The target is prefoldin subunit 1 from Verticillium.

Target sequence: MSIPNQALEKLMREIEGQAIAAQQQIGQARSQTASKQREMRMLRLTLDEVSGLPRGSKVFEGVGKMFVALPTPKLTEKLDTQIKDKENEVEKLGQKLHYLETTFKNSRQAIDQMLKSQGA

Starting minibinder sequence: RRRIRLRRDGREVAVADADDDDELLEIVARLILRIVDGDEPGIYRILVDDDVVLVVFKFPDGEYILVERRRQ

Co-folded model of the target and the binder:
């Protein structure tokens, strides 16, 4: 094995490592995106329900066995803020996914080209 | 006799009957605790005689919003 072949093998291992890491991160980012989108759907449905409540309806916010009354305008403001925060998180995840998917595609193409050069 | 139903995302997950108002309140309280202590997120509706009396929005992180619907 010559010195140029050792350098090529090291480069291929580095590219394969990048592809594997990108693929793992794509899975994580897609899962996070789906989770954030489900949360946004719930928040929007909650906002729609709260916005249509008759006067005198009572709204409570809770965690565990503890809940407290909350004025409807404050709840609406909180829901709007949470939706906007989730939208921003999904946008950032979309940018990350684009970068990771591009990295994976380029890594696969580079490996395929290197293998074709060896086979030819 | 009053019929209590619990639905999650439109699917019926529990049914009970109450003979008086004290039993009705106990059943509704137990259903609220079941939703709060459970792991399943979703939109829960508690119905009494086919009228929705409570809606619980249960989020994946364990937070919830409970809405008492006023009768007309």
């Amino acid at each position: 094995m010559s010195i140029p072949n050792q350098a090529l093998e090291k480069l291929m291992r580095e590219i394969e490592g990048q592809a594997i890491a990108a693929q793992q991160q794509i899975g994580q980012a897609r899962s996070q995106t789906a989770s954030k989108q489900r949360e946004m759907r719930m928040l929007r449905l909650t906002l729609d329900e709260v916005s249509g409540l008759p006067r005198g309806s009572k709204v409570f916010e809770g965690v565990g066995k503890m809940f407290v009354a909350l004025p409807t305008p404050k709840l609406t403001e909180k829901l709007d803020t949470q939706i906007k925060d989730k939208e921003n998180e999904v946008e950032k995840l979309g940018q990350k996914l684009h970068y990771l998917e591009t990295t994976f595609k380029n890594s696969r193409q580079a490996i395929d080209q290197m293998l074709k050069s060896q086979g030819a | 006799r009053r019929r209590i139903r619990l639905r999650r995302d439109g699917r019926e997950v529990a049914v009970a009957d109450a003979d008086d108002d004290d039993e009705l309140l106990e059943i509704v309280a137990r259903l609220i605790l079941r939703i709060v202590d459970g792991d399943e997120p979703g939109i829960y509706r508690i119905l009494v005689d086919d009228d929705v009396v409570l809606v619980v929005f249960k989020f994946p992180d364990g937070e919830y919003i409970l809405v008492e619907r006023r009768r007309q």

Every structure and outcome described here was predicted, and none was measured.

Round 1 made the replacement V36A in the binder's helix, where Val36 rested against target Gly64 and Lys65. The variant was predicted to be about as able to bind as the starting design, which remained the parent. It could not be placed reliably on the target, so the alanine's contacts were unknown.

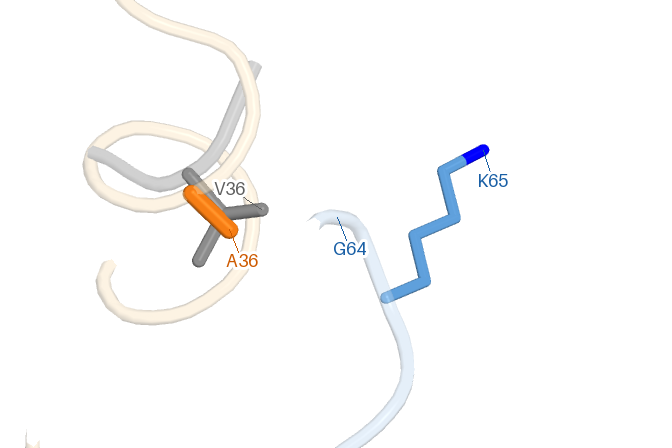
V36A beside target Gly64 and Lys65, with the old side chain in gray, the new one in orange and target residues in blue. In every panel, a dashed line is a polar contact in that particular model; the text follows the consensus of the predictions, so the two can differ.

Round 2 tried Y64G/E68K in the binder's fifth strand. Tyr64 paired its backbone with target Gly62, hydrogen-bonded to the Gly64 backbone and lay against Gly62 through Gly64 and Phe67, while binder Glu68 paired with target Lys58. Predicted binding held steady, and the parent was retained. The modelled complex was too uncertain to explain why.

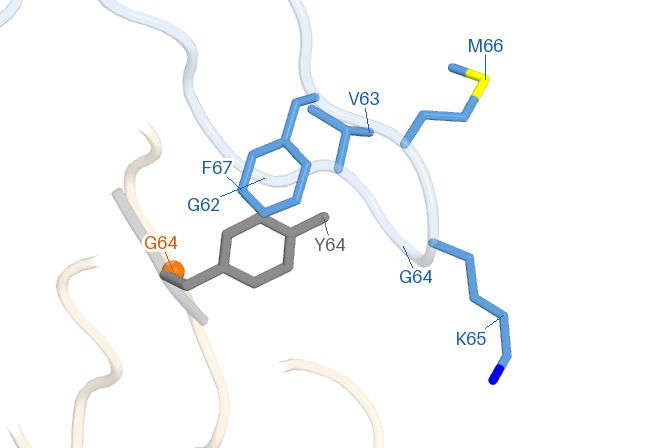
Y64G with target Gly62 through Phe67.

Round 3 made I65Y in the same strand, where Ile65 touched target Leu75. The variant outperformed the parent in predicted binding and replaced it. Tyr65 kept that contact, reached target Glu61 and Leu70, and hydrogen-bonded to Lys78. A large ring with a polar tip probably suited this mix of nonpolar and charged neighbors, although contacts also shifted elsewhere, with binder Ile32 and Leu66 meeting target Phe67.

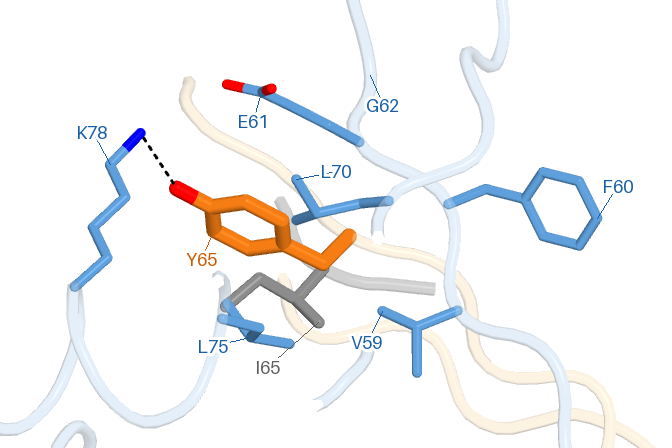
I65Y among target Glu61, Leu70, Leu75 and Lys78.

Round 4 introduced P60E in a binder loop, where Pro60 only grazed target Glu39 and Met42. The variant was expected to bind better and became the parent. Glu60 formed a salt bridge with target Arg38, which plausibly outweighed the like charge of nearby Glu39. Binder Ile43 and Phe57 also gained contact with target Met42.

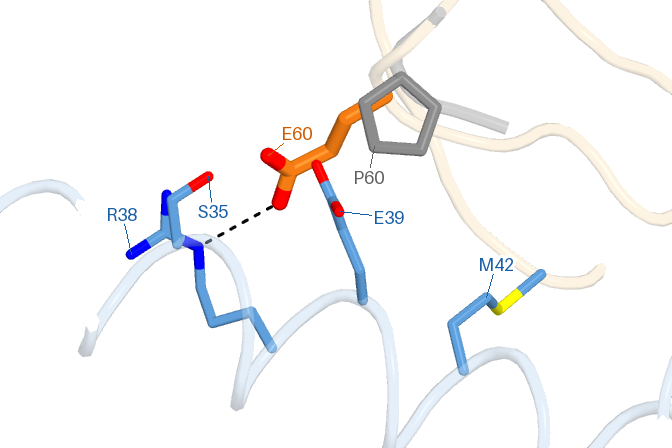
P60E near target Ser35, Arg38, Glu39 and Met42.

Round 5 combined F57Y/K58R/Y65F/R69D. In the binder's fourth strand, Phe57 lay on target Met42, Thr46 and Glu49, and its neighbor Lys58 brushed Met42. Binder Tyr65 hydrogen-bonded to target Lys78, and loop residue Arg69 formed a salt bridge with target Glu49. Predicted binding was lower, and the set was dropped. Tyr57 gained a hydrogen bond to Glu49 but left Met42, Phe65 lacked the hydroxyl that had bonded to Lys78, and Asp69 lost the salt bridge. Any of these losses could have contributed.

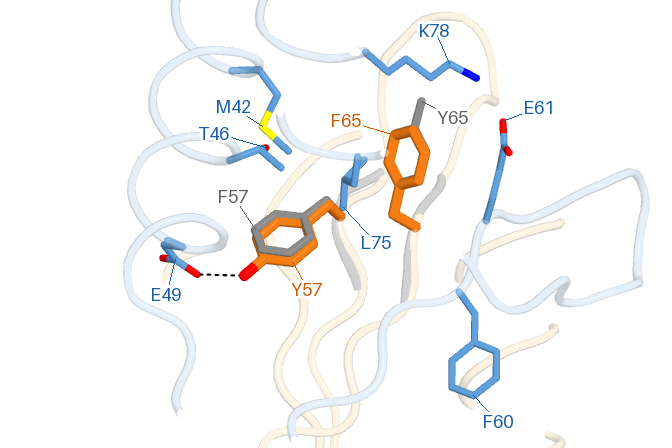
Y65F and F57Y with target Met42, Thr46, Glu49, Glu61, Leu75 and Lys78.

Round 6 tried V36A/D37G/R45Q/F59N. Binder Val36 lightly touched target Phe67, while Asp37 and Arg45 formed salt bridges with target Lys65 and Glu49, respectively. Phe59, in the fourth strand, covered target Met42, Leu43 and Thr46. The variant fell far short of the parent in computed binding and was discarded. No dependable placement emerged, but removing an aromatic contact and two salt bridges at once was a plausible cause.

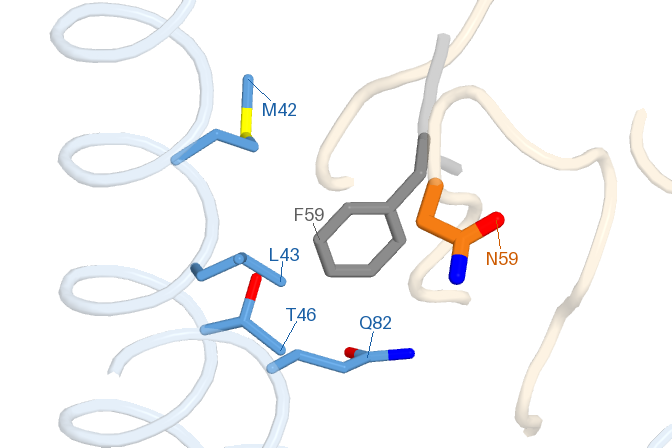
F59N with target Met42, Leu43, Thr46 and Gln82.

Round 7 made L54F/V55I in the fourth strand, where Leu54 had no consistent target contact and Val55 touched target Glu49. The pair was predicted to improve binding and was carried forward. Phe54 likewise made no lasting contact and Ile55 still touched Glu49, while binder Phe57 left target Met42 and binder Arg69 lost its salt bridge. The contacts did not explain the gain.

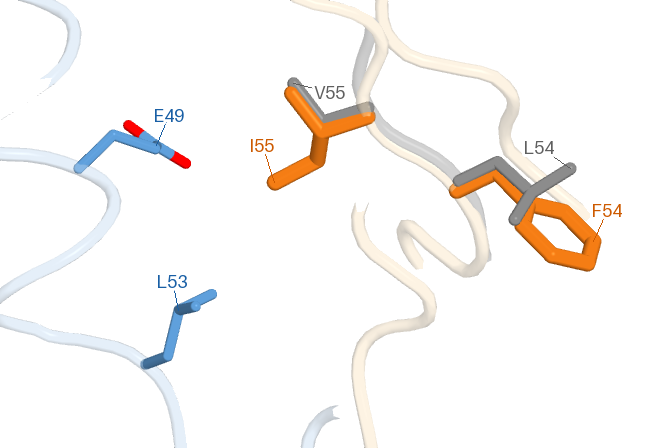
V55I and L54F near target Glu49 and Leu53.

Round 8 tested Y64A/R70P. Binder Tyr64 still engaged target Gly62, Gly64 and Phe67, and Arg70, in the terminal loop, touched target Gly56 and made a backbone hydrogen bond to Ser57. Modelled binding was about level, so the parent stayed. Ala64 preserved the backbone pairing with Gly62, suggesting that this mattered more than the ring. Pro70 lost the Ser57 bond but reached target Pro54.

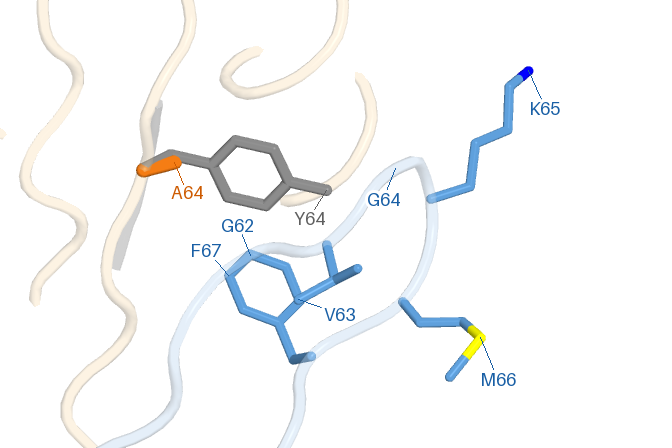
Y64A alongside target Gly62 through Phe67.

Round 9 combined D9R/L33A/V36A/Y64A. Binder Asp9, in a loop, and Leu33, in the helix, had no persistent target contacts. Val36 skimmed target Gly64 and Phe67, both of which Tyr64 contacted along with Gly62. The variant surpassed the parent in predicted binding, and all four replacements were kept. Ala36 and Ala64 both settled against Phe67, the Gly62 pairing survived, and Arg9 and Ala33 had no regular partner. Smaller side chains may have fitted together better around Phe67, but no single replacement could be credited.

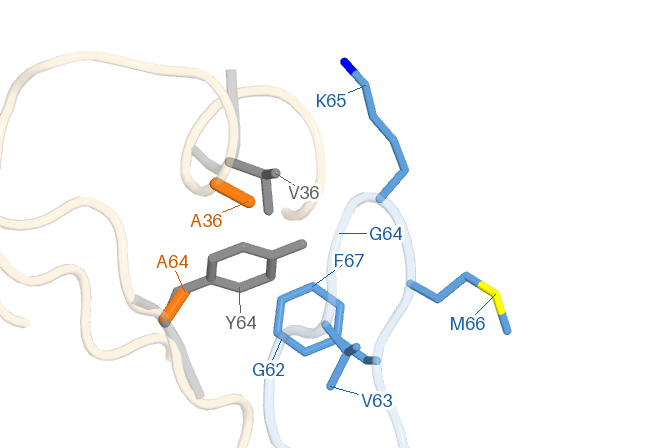
Y64A and V36A with target Gly62 through Phe67.

Round 10 made D61S at a binder loop position with no stable target contact. The variant was expected to bind about as well as the parent and was not adopted. Ser61 found no partner either, so the charge there seemed to matter little.

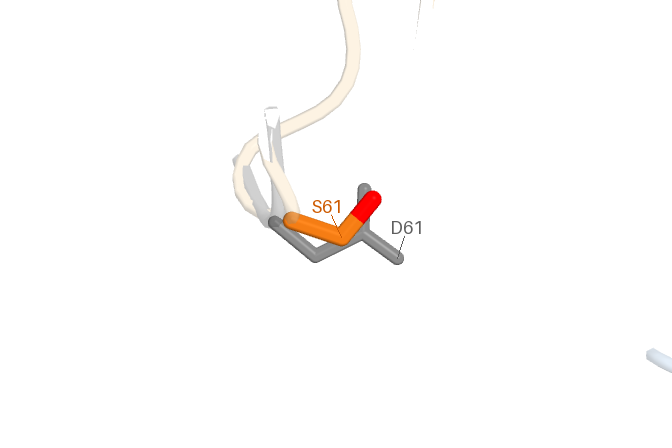
D61S, with no target residue close enough to be drawn.

Round 11 tested R70P alone, at the arginine that touched target Gly56 and bonded through its backbone to Ser57. Predicted binding was essentially unchanged, and the parent stood. Pro70, which has no backbone amide hydrogen, lost that bond but lay against target Pro54, Gly56 and Ser57. The added packing may have offset the loss.

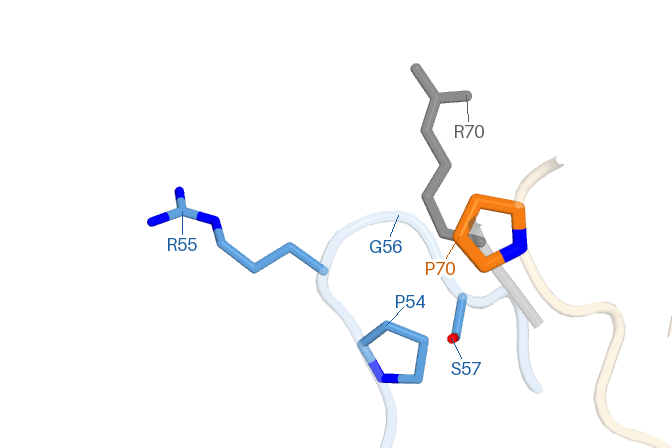
R70P beside target Pro54 through Ser57.

Round 12 tried R70S at the same arginine next to target Gly56 and Ser57. The variant paralleled the parent in computed binding and was set aside. Ser70 kept the Ser57 bond and added one to the backbone of target Arg55. On a probably exposed loop, that extra bond may have been worth little more than one to water.

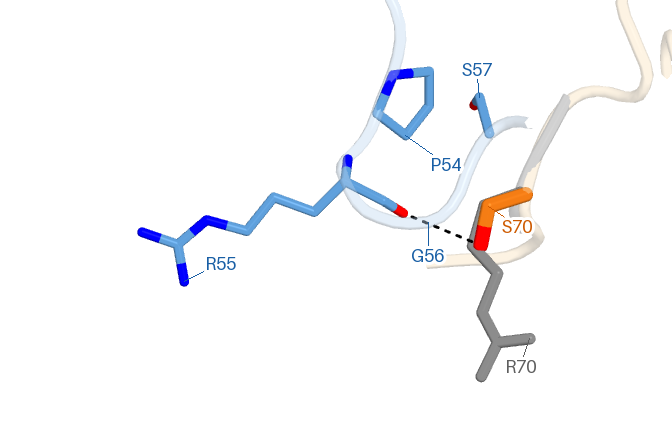
R70S beside target Pro54 through Ser57.

Round 13 made E63S in the fifth strand, where Glu63 had only glancing contact with target Lys78 and Gln82. The replacement was predicted to leave the binder about as able to bind, and it was not kept. Ser63 made no sustained contact, suggesting that the glutamate had contributed little.

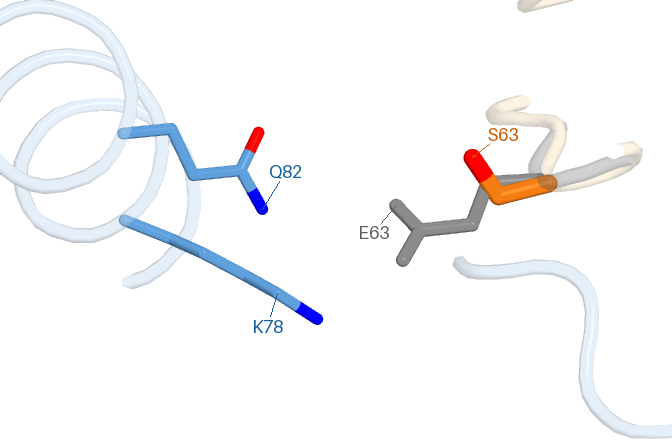
E63S near target Lys78 and Gln82.

Round 14 introduced K58W in the fourth strand, where binder Lys58 just reached target Met42. Expected binding stayed about the same, as did the choice of parent. Trp58 also only grazed Met42, so its bulk apparently added little useful surface. Binder Ala36 and Ile55 lost their respective contacts with target Phe67 and Glu49.

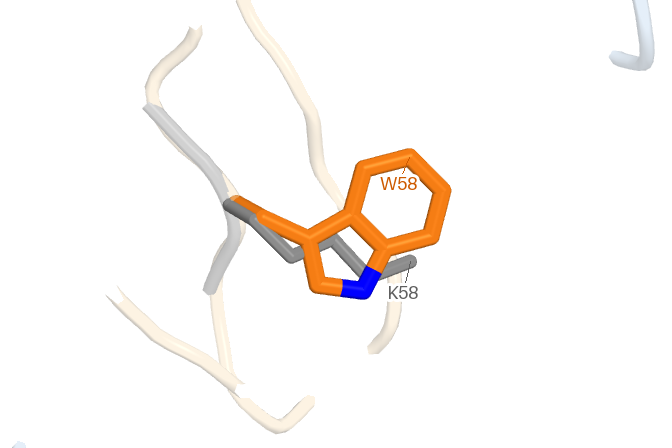
K58W, with no target residue near enough to be shown.

Round 15 paired E63R/A64S. Binder Glu63 sat at the edge of target Lys78 and Gln82, while Ala64 paired with target Gly62 and touched Phe67. The variant roughly matched the parent in predicted binding and was not carried forward. Arg63 formed a salt bridge with target Glu39 and a hydrogen bond to Gln82, and Ser64 kept the alanine's contacts. The gains may have been cancelled as binder Tyr65 lost its bond to Lys78 and Ile55 left target Glu49.

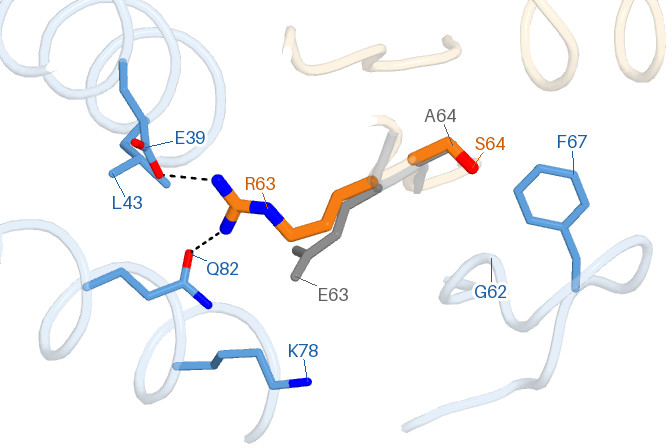
A64S and E63R with target Glu39, Gly62, Phe67, Lys78 and Gln82.

Round 16 made R70G, removing the side chain at the binder position that met target Gly56 and Ser57. The variant was modelled as about equally able to bind, and the parent remained. Gly70 kept the backbone bond to Ser57. Since arginine, proline, serine and glycine all fared alike, neither the side chain nor that bond appeared essential.

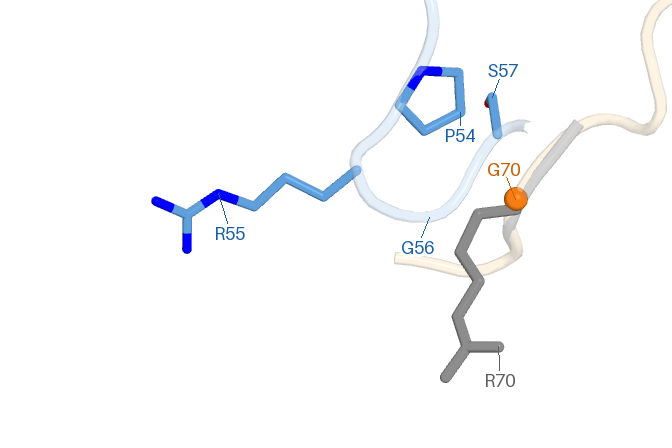
R70G beside target Pro54 through Ser57.

Round 17 tried Y65R, where binder Tyr65 lay against target Glu61 and Leu75 and hydrogen-bonded to Lys78. Predicted binding was lower, so the tyrosine stayed. Arg65 still touched Glu61 and Leu75 but bonded to target Gln82 instead, and binder Phe57 lost contact with target Val50. A flexible, positive side chain near Lys78 probably suited the site less well than a phenol ring.

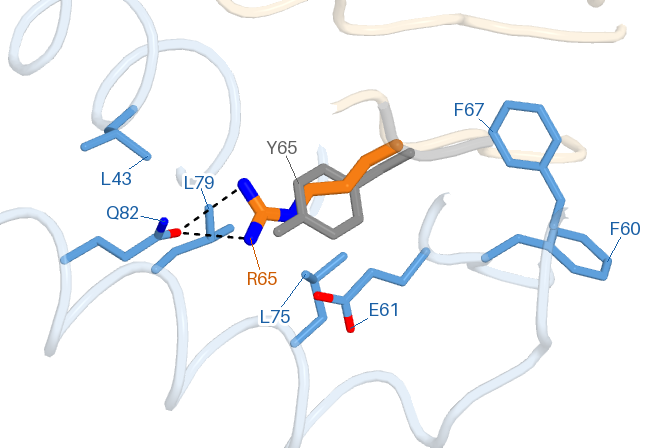
Y65R among target Glu61, Leu75, Leu79 and Gln82.

The best design overall came from round 9 and carried D9R/L33A/V36A/L54F/V55I/P60E/Y64A/I65Y. It was predicted to bind far better than the starting design, with a confidently modelled interface.

Final sequence: RRRIRLRRRGREVAVADADDDDELLEIVARLIARIADGDEPGIYRILVDDDVVFIVFKFEDGEAYLVERRRQ

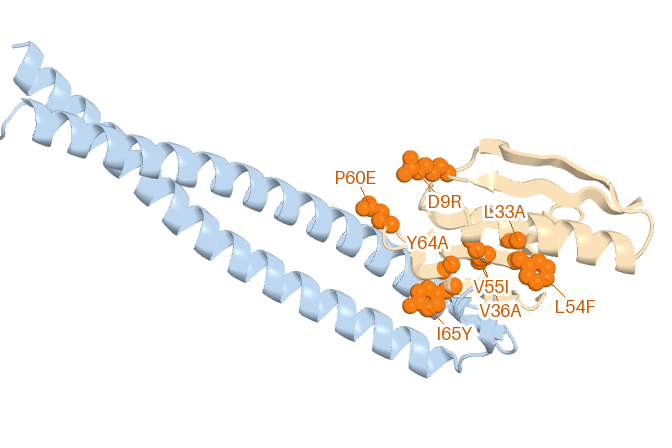
The whole final complex, with the target in pale blue, the binder in pale orange and side chains that differ from the start as orange spheres.

The predictions favored a binder strand whose positions 64, 66 and 68 paired backbones with target Gly62, Phe60 and Lys58. Along it, nonpolar Leu66 covered target Phe60 and Phe67, and binder Val67 met target Leu53. At binder position 65, tyrosine was preferred to isoleucine or arginine, probably because it combined packing against target Leu75 with a bond to Lys78. Alanines at binder positions 36 and 64 suited target Phe67, though their benefit appeared only within a larger set of replacements.

Against the target's helical face from Arg38 to Val50, the favored design presented nonpolar Ile43, Phe57 and Phe59, flanked by Glu60 for target Arg38 and Arg45 for target Glu49. Only Glu60 among these was tested alone. The replacements tried at binder positions 58, 61, 63 and 70 offered no predicted gain. The predictions argued against arginine at 65, against changing Phe57, Tyr65 and Arg69 together as in round 5, and most strongly against the set that removed Phe59 along with the salt bridges from binder Asp37 and Arg45.